Target, an AraC-type arabinose-binding/dimerisation domain-containing protein from the Terrabacteria group: MKLVRQDLAAAVADQGPIFVGDVLRQNLVAEGDADSLRVTAVTFQDGARNRWHHHSTEQVLVVTAGRGIVATDEEELRVSPGDVVLVRPGERHWHGAEPGEDFTHLSILLPGELTIED

Starting antibody Fv, with heavy (HC) and light (LC) chains each numbered sequentially: VH: EVQLVESGGGLVQPGGSLRLSCAASGFTISKSAMNWVRQAPGKGLEWVGEILTTDNSVTTHYAESVKGRFTISRDDSKNSLYLQMNSLKTEDTAVYYCARGNGGGNPDYEYDPDNDPWGQGTTVTVSS VL: DIVMTQTPLSLSVTPGQPASISCKSSQSLLGKNAIGNFNWVLQKPGQSPQRLIYEASKRASGVPDRFSGSGSGTDFTLKISRVEAEDVGVYYCMQRDLYYTFGQGTKLEIK

Predicted starting complex, target first:
């Protein structure tokens, strides 16, 4: 059994190609902790977002702080703490903070592939 | 010591295919951001694409000039990086290098900006 | 897309004299950590590229202290205080925002 506390001070900057703007990431359940599940806390600062992309597996987003947007080609949803969003394999989407806001969600994934589309 | 060795280059006709390899040693390729860079004869350096782990997923992205034709993959068990090149054009003639990058500054990535070498390159010639 | 423009594209320098190379980006790097994504790369004749300067101003291992890098935002400069014969080659600036972009290269030759 493993306990990891979310702590923004333990989060690290991530400037990976998927992100636009300033993003912090904290691994909660990493490779080596579990056979398949991966859980990451992702904080989008001051309107930061990721690019249009899709995953080869399901993704679950759990909103824990701030105000954000999750968008597909069909809809754009405003989300807040307590919301849970399921993204299906192959579904084009992006997510991030509302303009001028901070936004934190957990990203729950299985090992797989991520394709940046924009 | 960190080493990168490219191989698989050769002469191929336009429309053909070729697969390049990059054998890595001295670090773990699955914990790294890996890049392909090319240099056409008498020209400058041009980035081709990157493979890394983003959001716990394997992520690739490509220069517009090769998107849809080139595919980067890696085999973690062989600690090797690959570039599959399809629908080759004469403009793809170049020396191809693999190199390790910082992957957006994530400290979990293996990266040594002081000492990271480029490979020696492998030559691809696309000519009829 | 980001365009990296180097000036000059060619430089002919008397040994012992200073040299300066400018690199201008069409867009500023994004994010607080963006300066860490700016590098200078040297390709000596017949060799693979090698990193010279990283994080805009830090010298890679084995690089002499006559090399210095500076700049931020869109404007970056590489200076060589005293050019030596071993410094010949093509100098590229490189930055990463969404993907890596190289400058066109500056060929340095000894006069």
């Amino acid at each position: 059994m493993k306990l990891v506390r979310q702590d923004l001070a333990a989060a690290v900057a991530d400037q990976g190609p998927i992100f636009v703007g300033d993003v912090l990431r904290q691994n909660l359940v990493a490779e080596g902790d579990a056979d398949s599940l991966r859980v990451t806390a992702v904080t989008f600062q001051d309107g930061a977002r990721n690019r249009w992309h899709h995953h080869s597996t399901e993704q679950v987003l759990v909103v824990t702080a701030g105000r954000g947007i999750v968008a597909t080609d069909e809809e754009e949803l405003r989300v807040s703490p307590g919301d849970v969003v399921l993204v299906r394999p192959g579904e084009r989407h992006w997510h991030g903070a509302e303009p001028g806001e901070d936004f934190t969600h957990l990203s729950i994934l299985l090992p797989g592939e991520l394709t940046i589309e924009d | 010591e960190v080493q990168l060795v490219e191989s698989g280059g050769g002469l191929v006709q336009p429309g053909g295919s070729l697969r390049l390899s990059c054998a890595a040693s001295g670090f773990t390729i699955s914990k790294s951001a890996m890049n392909w860079v090319r240099q056409a004869p008498g020209k400058g350096l041009e980035w081709v694409g990157e493979i890394l782990t983003t959001d716990n997923s394997v992520t690739t992205h490509y220069a517009e000039s090769v998107k849809g034709r080139f595919t980067i993959s890696r085999d973690d068990s062989k600690n090797s990086l690959y570039l599959q090149m399809n629908s080759l054009k004469t403009e793809d003639t170049a020396v191809y290098y693999c190199a390790r990058g910082n992957g957006g500054g994530n400290p979990d990535y293996e990266y040594d900006p002081d000492n990271d070498p480029w490979g020696q390159g492998t030559t691809v010639t696309v000519s009829s | 897309d980001i365009v990296m423009t180097q000036t000059p594209l060619s430089l002919s320098v008397t040994p012992g004299q200073p040299a300066s190379i400018s690199c201008k980006s069409s867009q500023s790097l994004l994010g607080k950590n963006a300066i860490g994504n700016f590098n200078w790369v040297l390709q000596k004749p017949g060799q693979s590229p090698q990193r010279l300067i990283y994080e805009a101003s830090k010298r890679a291992s084995g690089v002499p202290d006559r090399f210095s890098g500076s700049g931020s935002g869109t404007d970056f400069t590489l200076k060589i205080s005293r050019v030596e014969a071993e410094d010949v080659g093509v100098y590229y600036c490189m930055q990463r925002d969404l993907y890596y972009t190289f400058g066109q290269g500056t060929k340095l030759e000894i006069k």

All structures here were predicted, and every binding outcome was computed from them rather than measured.

## Trial 1: HC D55H+S57N

HC D55 had hydrogen-bonded to target S107, and HC S57 had rested against target E113 and L114. Swapping both was predicted to hurt binding, so the starting design remained the reference. The variant could not be placed reliably on the target, leaving no contacts to explain the loss.

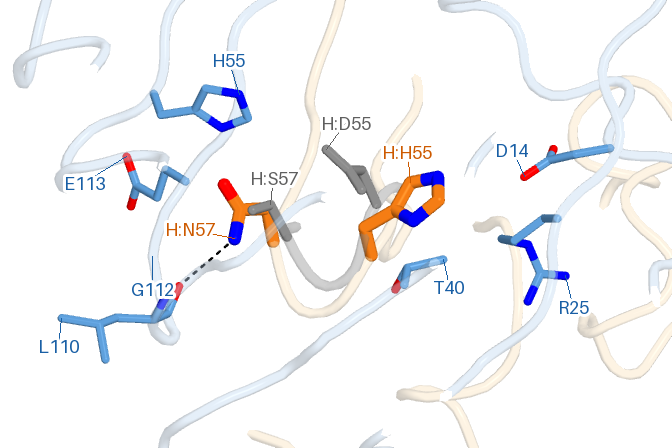
HC D55H+S57N near target R25, T40 and E113, with old side chains gray, new ones orange and target residues blue. Throughout, dashed lines are the polar contacts of just the one model drawn; the text goes by what most predictions agree on, which may be fewer bonds.

## Trial 2: HC V58K + LC G31I

HC V58 had paired its backbone with target G112 and L114 and leaned on E113, while LC G31 had grazed target D22. There was reason to expect weaker binding from these swaps, and they were dropped. No dependable binding position emerged, so the cause stayed unclear.

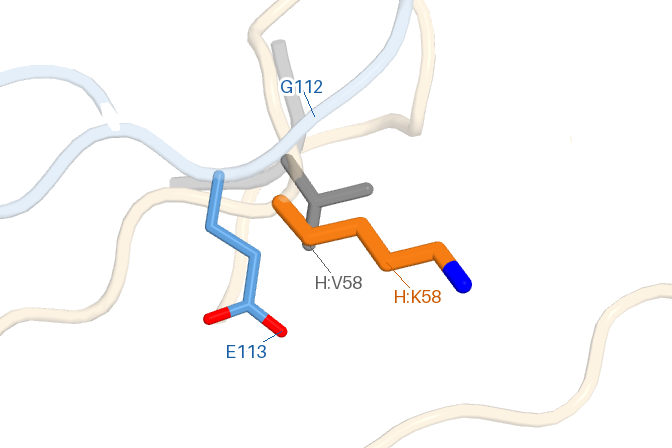
HC V58K, overlaid on the reference pose, beside target G112 and E113.

## Trial 3: HC D108G + LC N33F

HC D108 had formed a salt bridge with target R25 and a hydrogen bond with N27, and LC N33 had lain against target Q15. For this variant, predicted binding strength shrank, and the reference stood. Its placement was uncertain, though either losing the carboxylate or adding a bulky ring could have been costly.

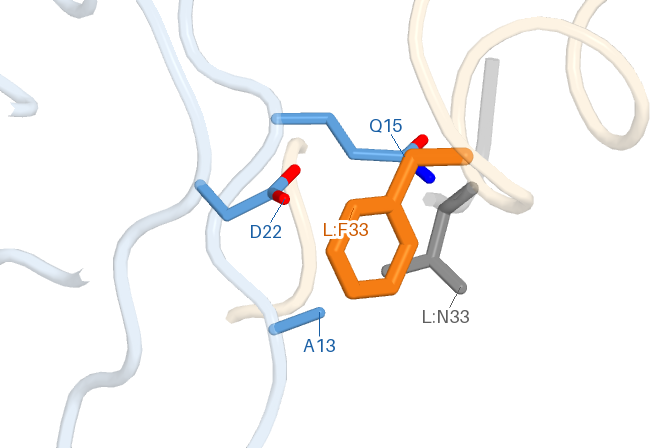
LC N33F near target A13, Q15 and D22.

## Trial 4: LC N37R

LC N37 had only brushed target Q15. Arginine was predicted to help binding greatly, and the variant became the reference. LC R37 lay against target Q15 and hydrogen-bonded to its backbone, probably because the longer side chain spanned a gap that asparagine could not. Elsewhere, LC D97 gained a salt bridge with target R51 and LC L98 met target I116, while HC D108 lost its bridge to target R25.

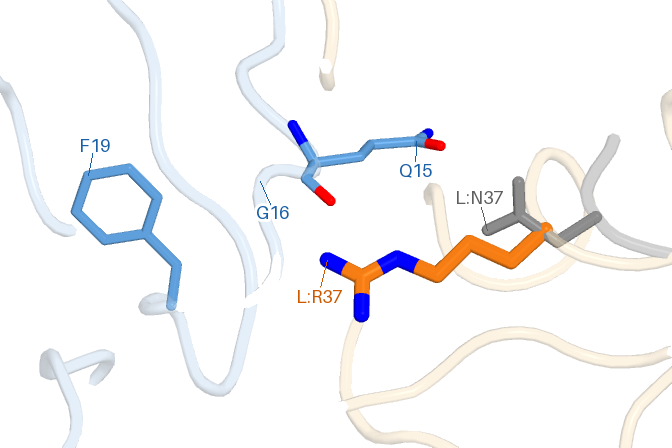
LC N37R with target Q15, G16 and F19.

## Trial 5: HC N106D

HC N106 had rested on target R25. There was reason to expect that aspartate weakened binding, so it was not kept. HC D106 hydrogen-bonded to target N27 rather than pairing with R25, and both HC G104 and LC N33 lost contacts with target Q15. An extra charge near HC D108 may have shifted the loop.

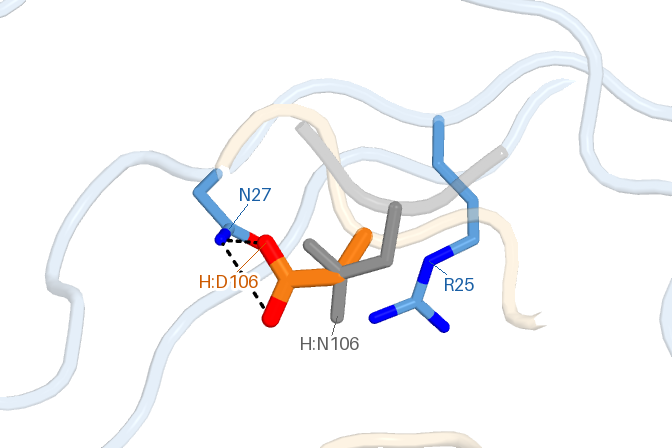
HC N106D beside target R25 and N27.

## Trial 6: HC N56G

HC N56 had sat against target R38 and L109. For the glycine variant, modelled binding strength grew, making it the reference. HC G56 formed a backbone hydrogen bond with target G112, suggesting that glycine's flexibility let the loop settle. HC D108 regained its salt bridge, and LC R37 and R96 bonded to the backbones of target G16 and Q15, respectively. HC G104 and N106 lost their respective contacts with target Q15 and R25.

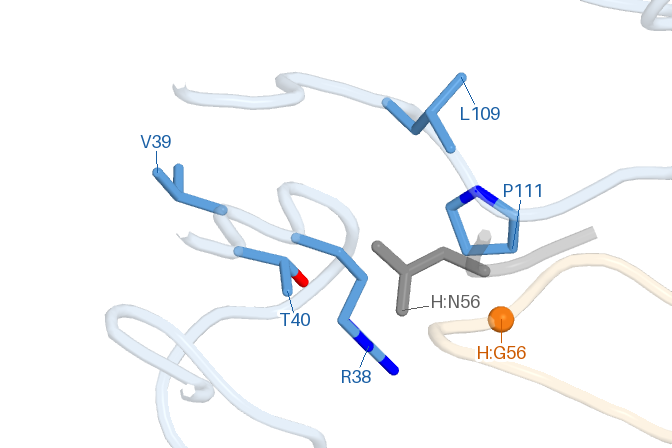
HC N56G near target R38, T40 and L109.

## Trial 7: HC T59I + LC L98M

HC T59 had touched target I116, and LC L98 had touched target R51, I116 and D118. Together the swaps were predicted to help binding, and both entered the reference. HC I59 reached target L114 as well as I116, plausibly a better match for that nonpolar pair, while LC M98 retained target R51 and I116. HC D55 bonded to target S107 and HC K67 bridged to target D118, although the previous trial's new bonds to target G112 and G16 disappeared. This trial alone could not apportion credit.

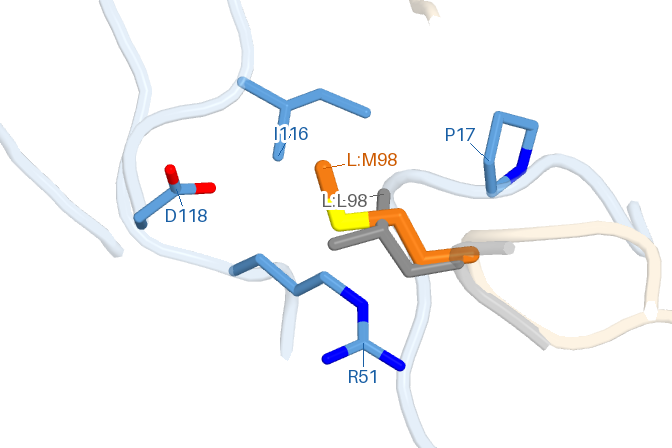
LC L98M among target P17, R51, I116 and D118.

## Trial 8: HC G105N + LC N33S

Both old residues had hydrogen-bonded through their backbones, HC G105 to target Q15 and LC N33 to target Q15 and D22. There was reason to expect neither stronger nor weaker binding, and the reference stayed. HC N105 kept its bonds, while LC S33 kept the bond to target D22 and simply rested against Q15. Reliance on backbone atoms probably explained the tolerance.

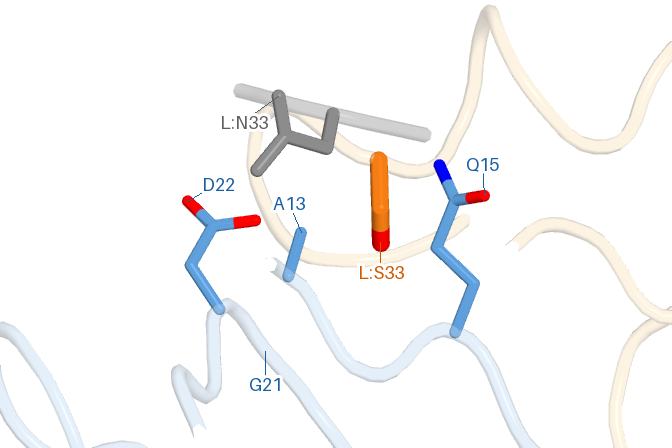
LC N33S near target Q15, G21 and D22.

## Trial 9: LC R37Q+M98V

LC R37 had held the backbone of target Q15, and LC M98 had contacted target R51 and I116. For this variant, computed binding strength shrank, and neither swap was kept. LC Q37 scarcely reached target Q15, LC V98 lost target I116, and HC G105 lost its backbone pairing with target Q15. Both replacements may have been too short, but neither was tested alone.

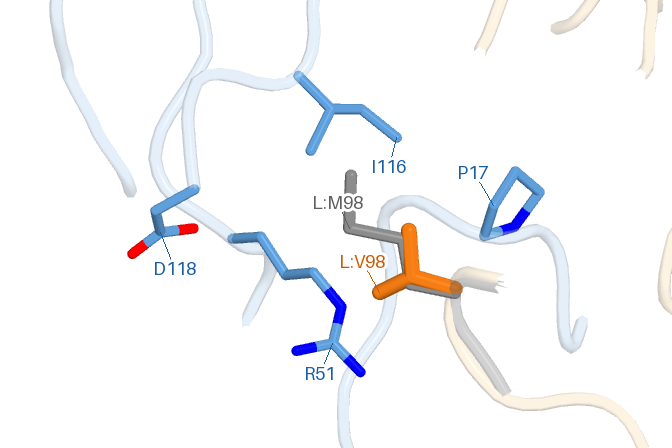
LC M98V with target P17, R51, I116 and D118.

## Trial 10: LC M98L

This swap restored leucine where methionine had lain against target R51 and I116. It was predicted to leave binding about unchanged, so the reference kept methionine. Leucine made the same contacts, though HC K67 lost its bridge to target D118. By inference, HC T59I had supplied most of the gain in trial 7.

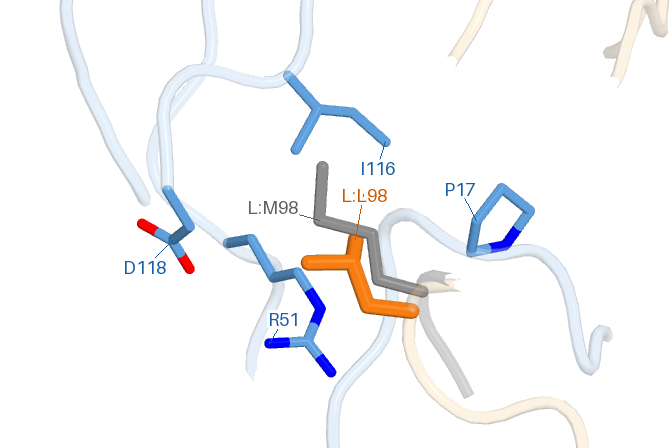
LC M98L beside target P17, R51, I116 and D118.

## Trial 11: HC G103L

HC G103 had made only glancing contact with target Q15. There was reason to expect much the same binding with leucine, and the reference stood. HC L103 also merely skimmed target Q15, so its added bulk apparently found little to grip.

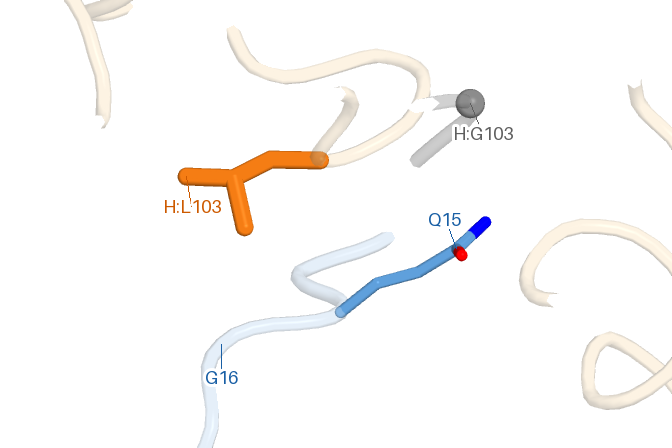
HC G103L near target Q15 and G16, with the reference overlaid on the variant's pose.

## Trial 12: LC M98Y

In the reference, LC M98 had rested on target R51 and I116. For the tyrosine variant, predicted binding strength persisted, and the swap was not adopted. The ring kept both contacts and added target P17, while LC K32 let go of target D22. The site seemed to accommodate a larger residue without a net benefit.

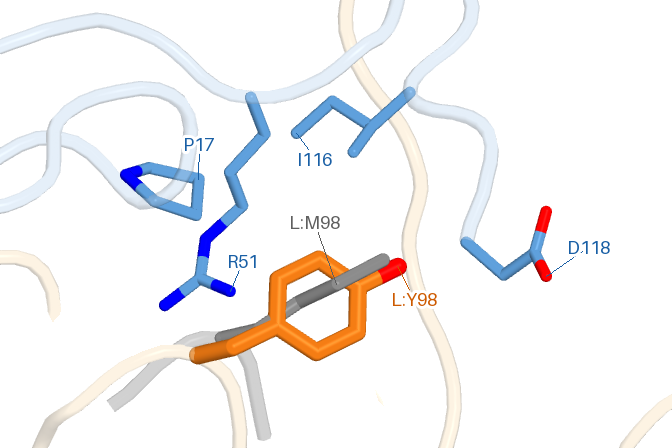
LC M98Y among target P17, R51, I116 and D118.

## Trial 13: HC E50R+P107A

HC E50 had grazed target P17, and HC P107 had nestled against target D14 and R25. The pair was predicted to hurt binding severely and was dropped. HC R50 pressed against target P17, but HC A107 only brushed target V12 and R25, and bonds to target Q15, S107 and D118 were lost. Removing proline's rigidity, reversing the charge at HC position 50, or both could have been responsible.

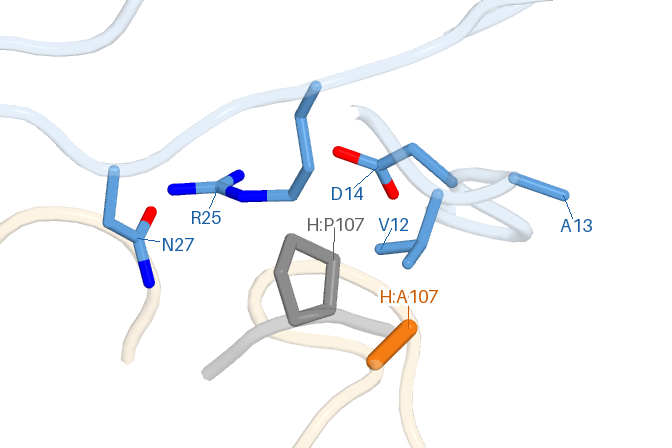
HC P107A near target V12, D14 and R25.

## Trial 14: LC G31K+Y99R

LC G31 had lightly touched target G21 and D22, and LC Y99 had just reached target D118. There was reason to expect weaker binding, so the reference was retained. LC R99 formed a salt bridge with target D118, while LC K31 only skimmed target G21. Hydrogen bonds to target Q15, D22 and S107 vanished elsewhere, perhaps outweighing the new bridge.

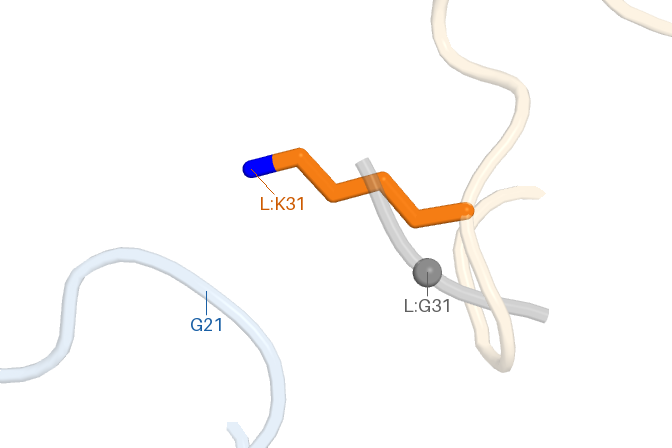
LC G31K beside target G21, with the reference overlaid on the variant's pose.

## What the predictions favored

The best design came from trial 7 and carried HC N56G+T59I and LC N37R+L98M, with far better predicted binding than the start and a confidently modelled interface.

Final sequence: VH: EVQLVESGGGLVQPGGSLRLSCAASGFTISKSAMNWVRQAPGKGLEWVGEILTTDGSVITHYAESVKGRFTISRDDSKNSLYLQMNSLKTEDTAVYYCARGNGGGNPDYEYDPDNDPWGQGTTVTVSS VL: DIVMTQTPLSLSVTPGQPASISCKSSQSLLGKNAIGRFNWVLQKPGQSPQRLIYEASKRASGVPDRFSGSGSGTDFTLKISRVEAEDVGVYYCMQRDMYYTFGQGTKLEIK

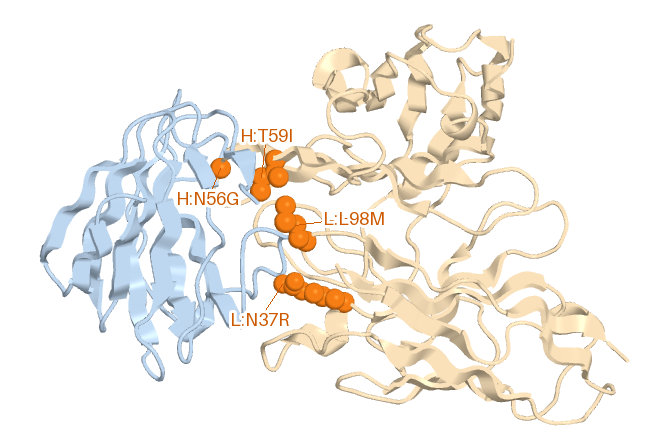
The final complex, with the target pale blue, the binder pale orange and side chains changed from the start as orange spheres.

The predictions favored a binder that engaged the target's exposed backbone in two places. At target Q15, that meant a long hydrogen-bond donor, LC R37, supported by LC R96 and the backbone of HC G105. Along target G112 to I116, it meant backbone pairing by HC V58, with flexible HC G56 and nonpolar HC I59 nearby. Acidic HC D55 and D108 met target R25, and LC D97 met target R51. At LC position 98, leucine, methionine and tyrosine served about equally.

The predictions disfavored aspartate at HC position 106, and extra bulk at HC position 103 brought no clear gain. Replacing HC D55, V58, P107 or D108, shortening LC R37, and enlarging LC G31 all warranted caution, although each of those setbacks came with a second swap.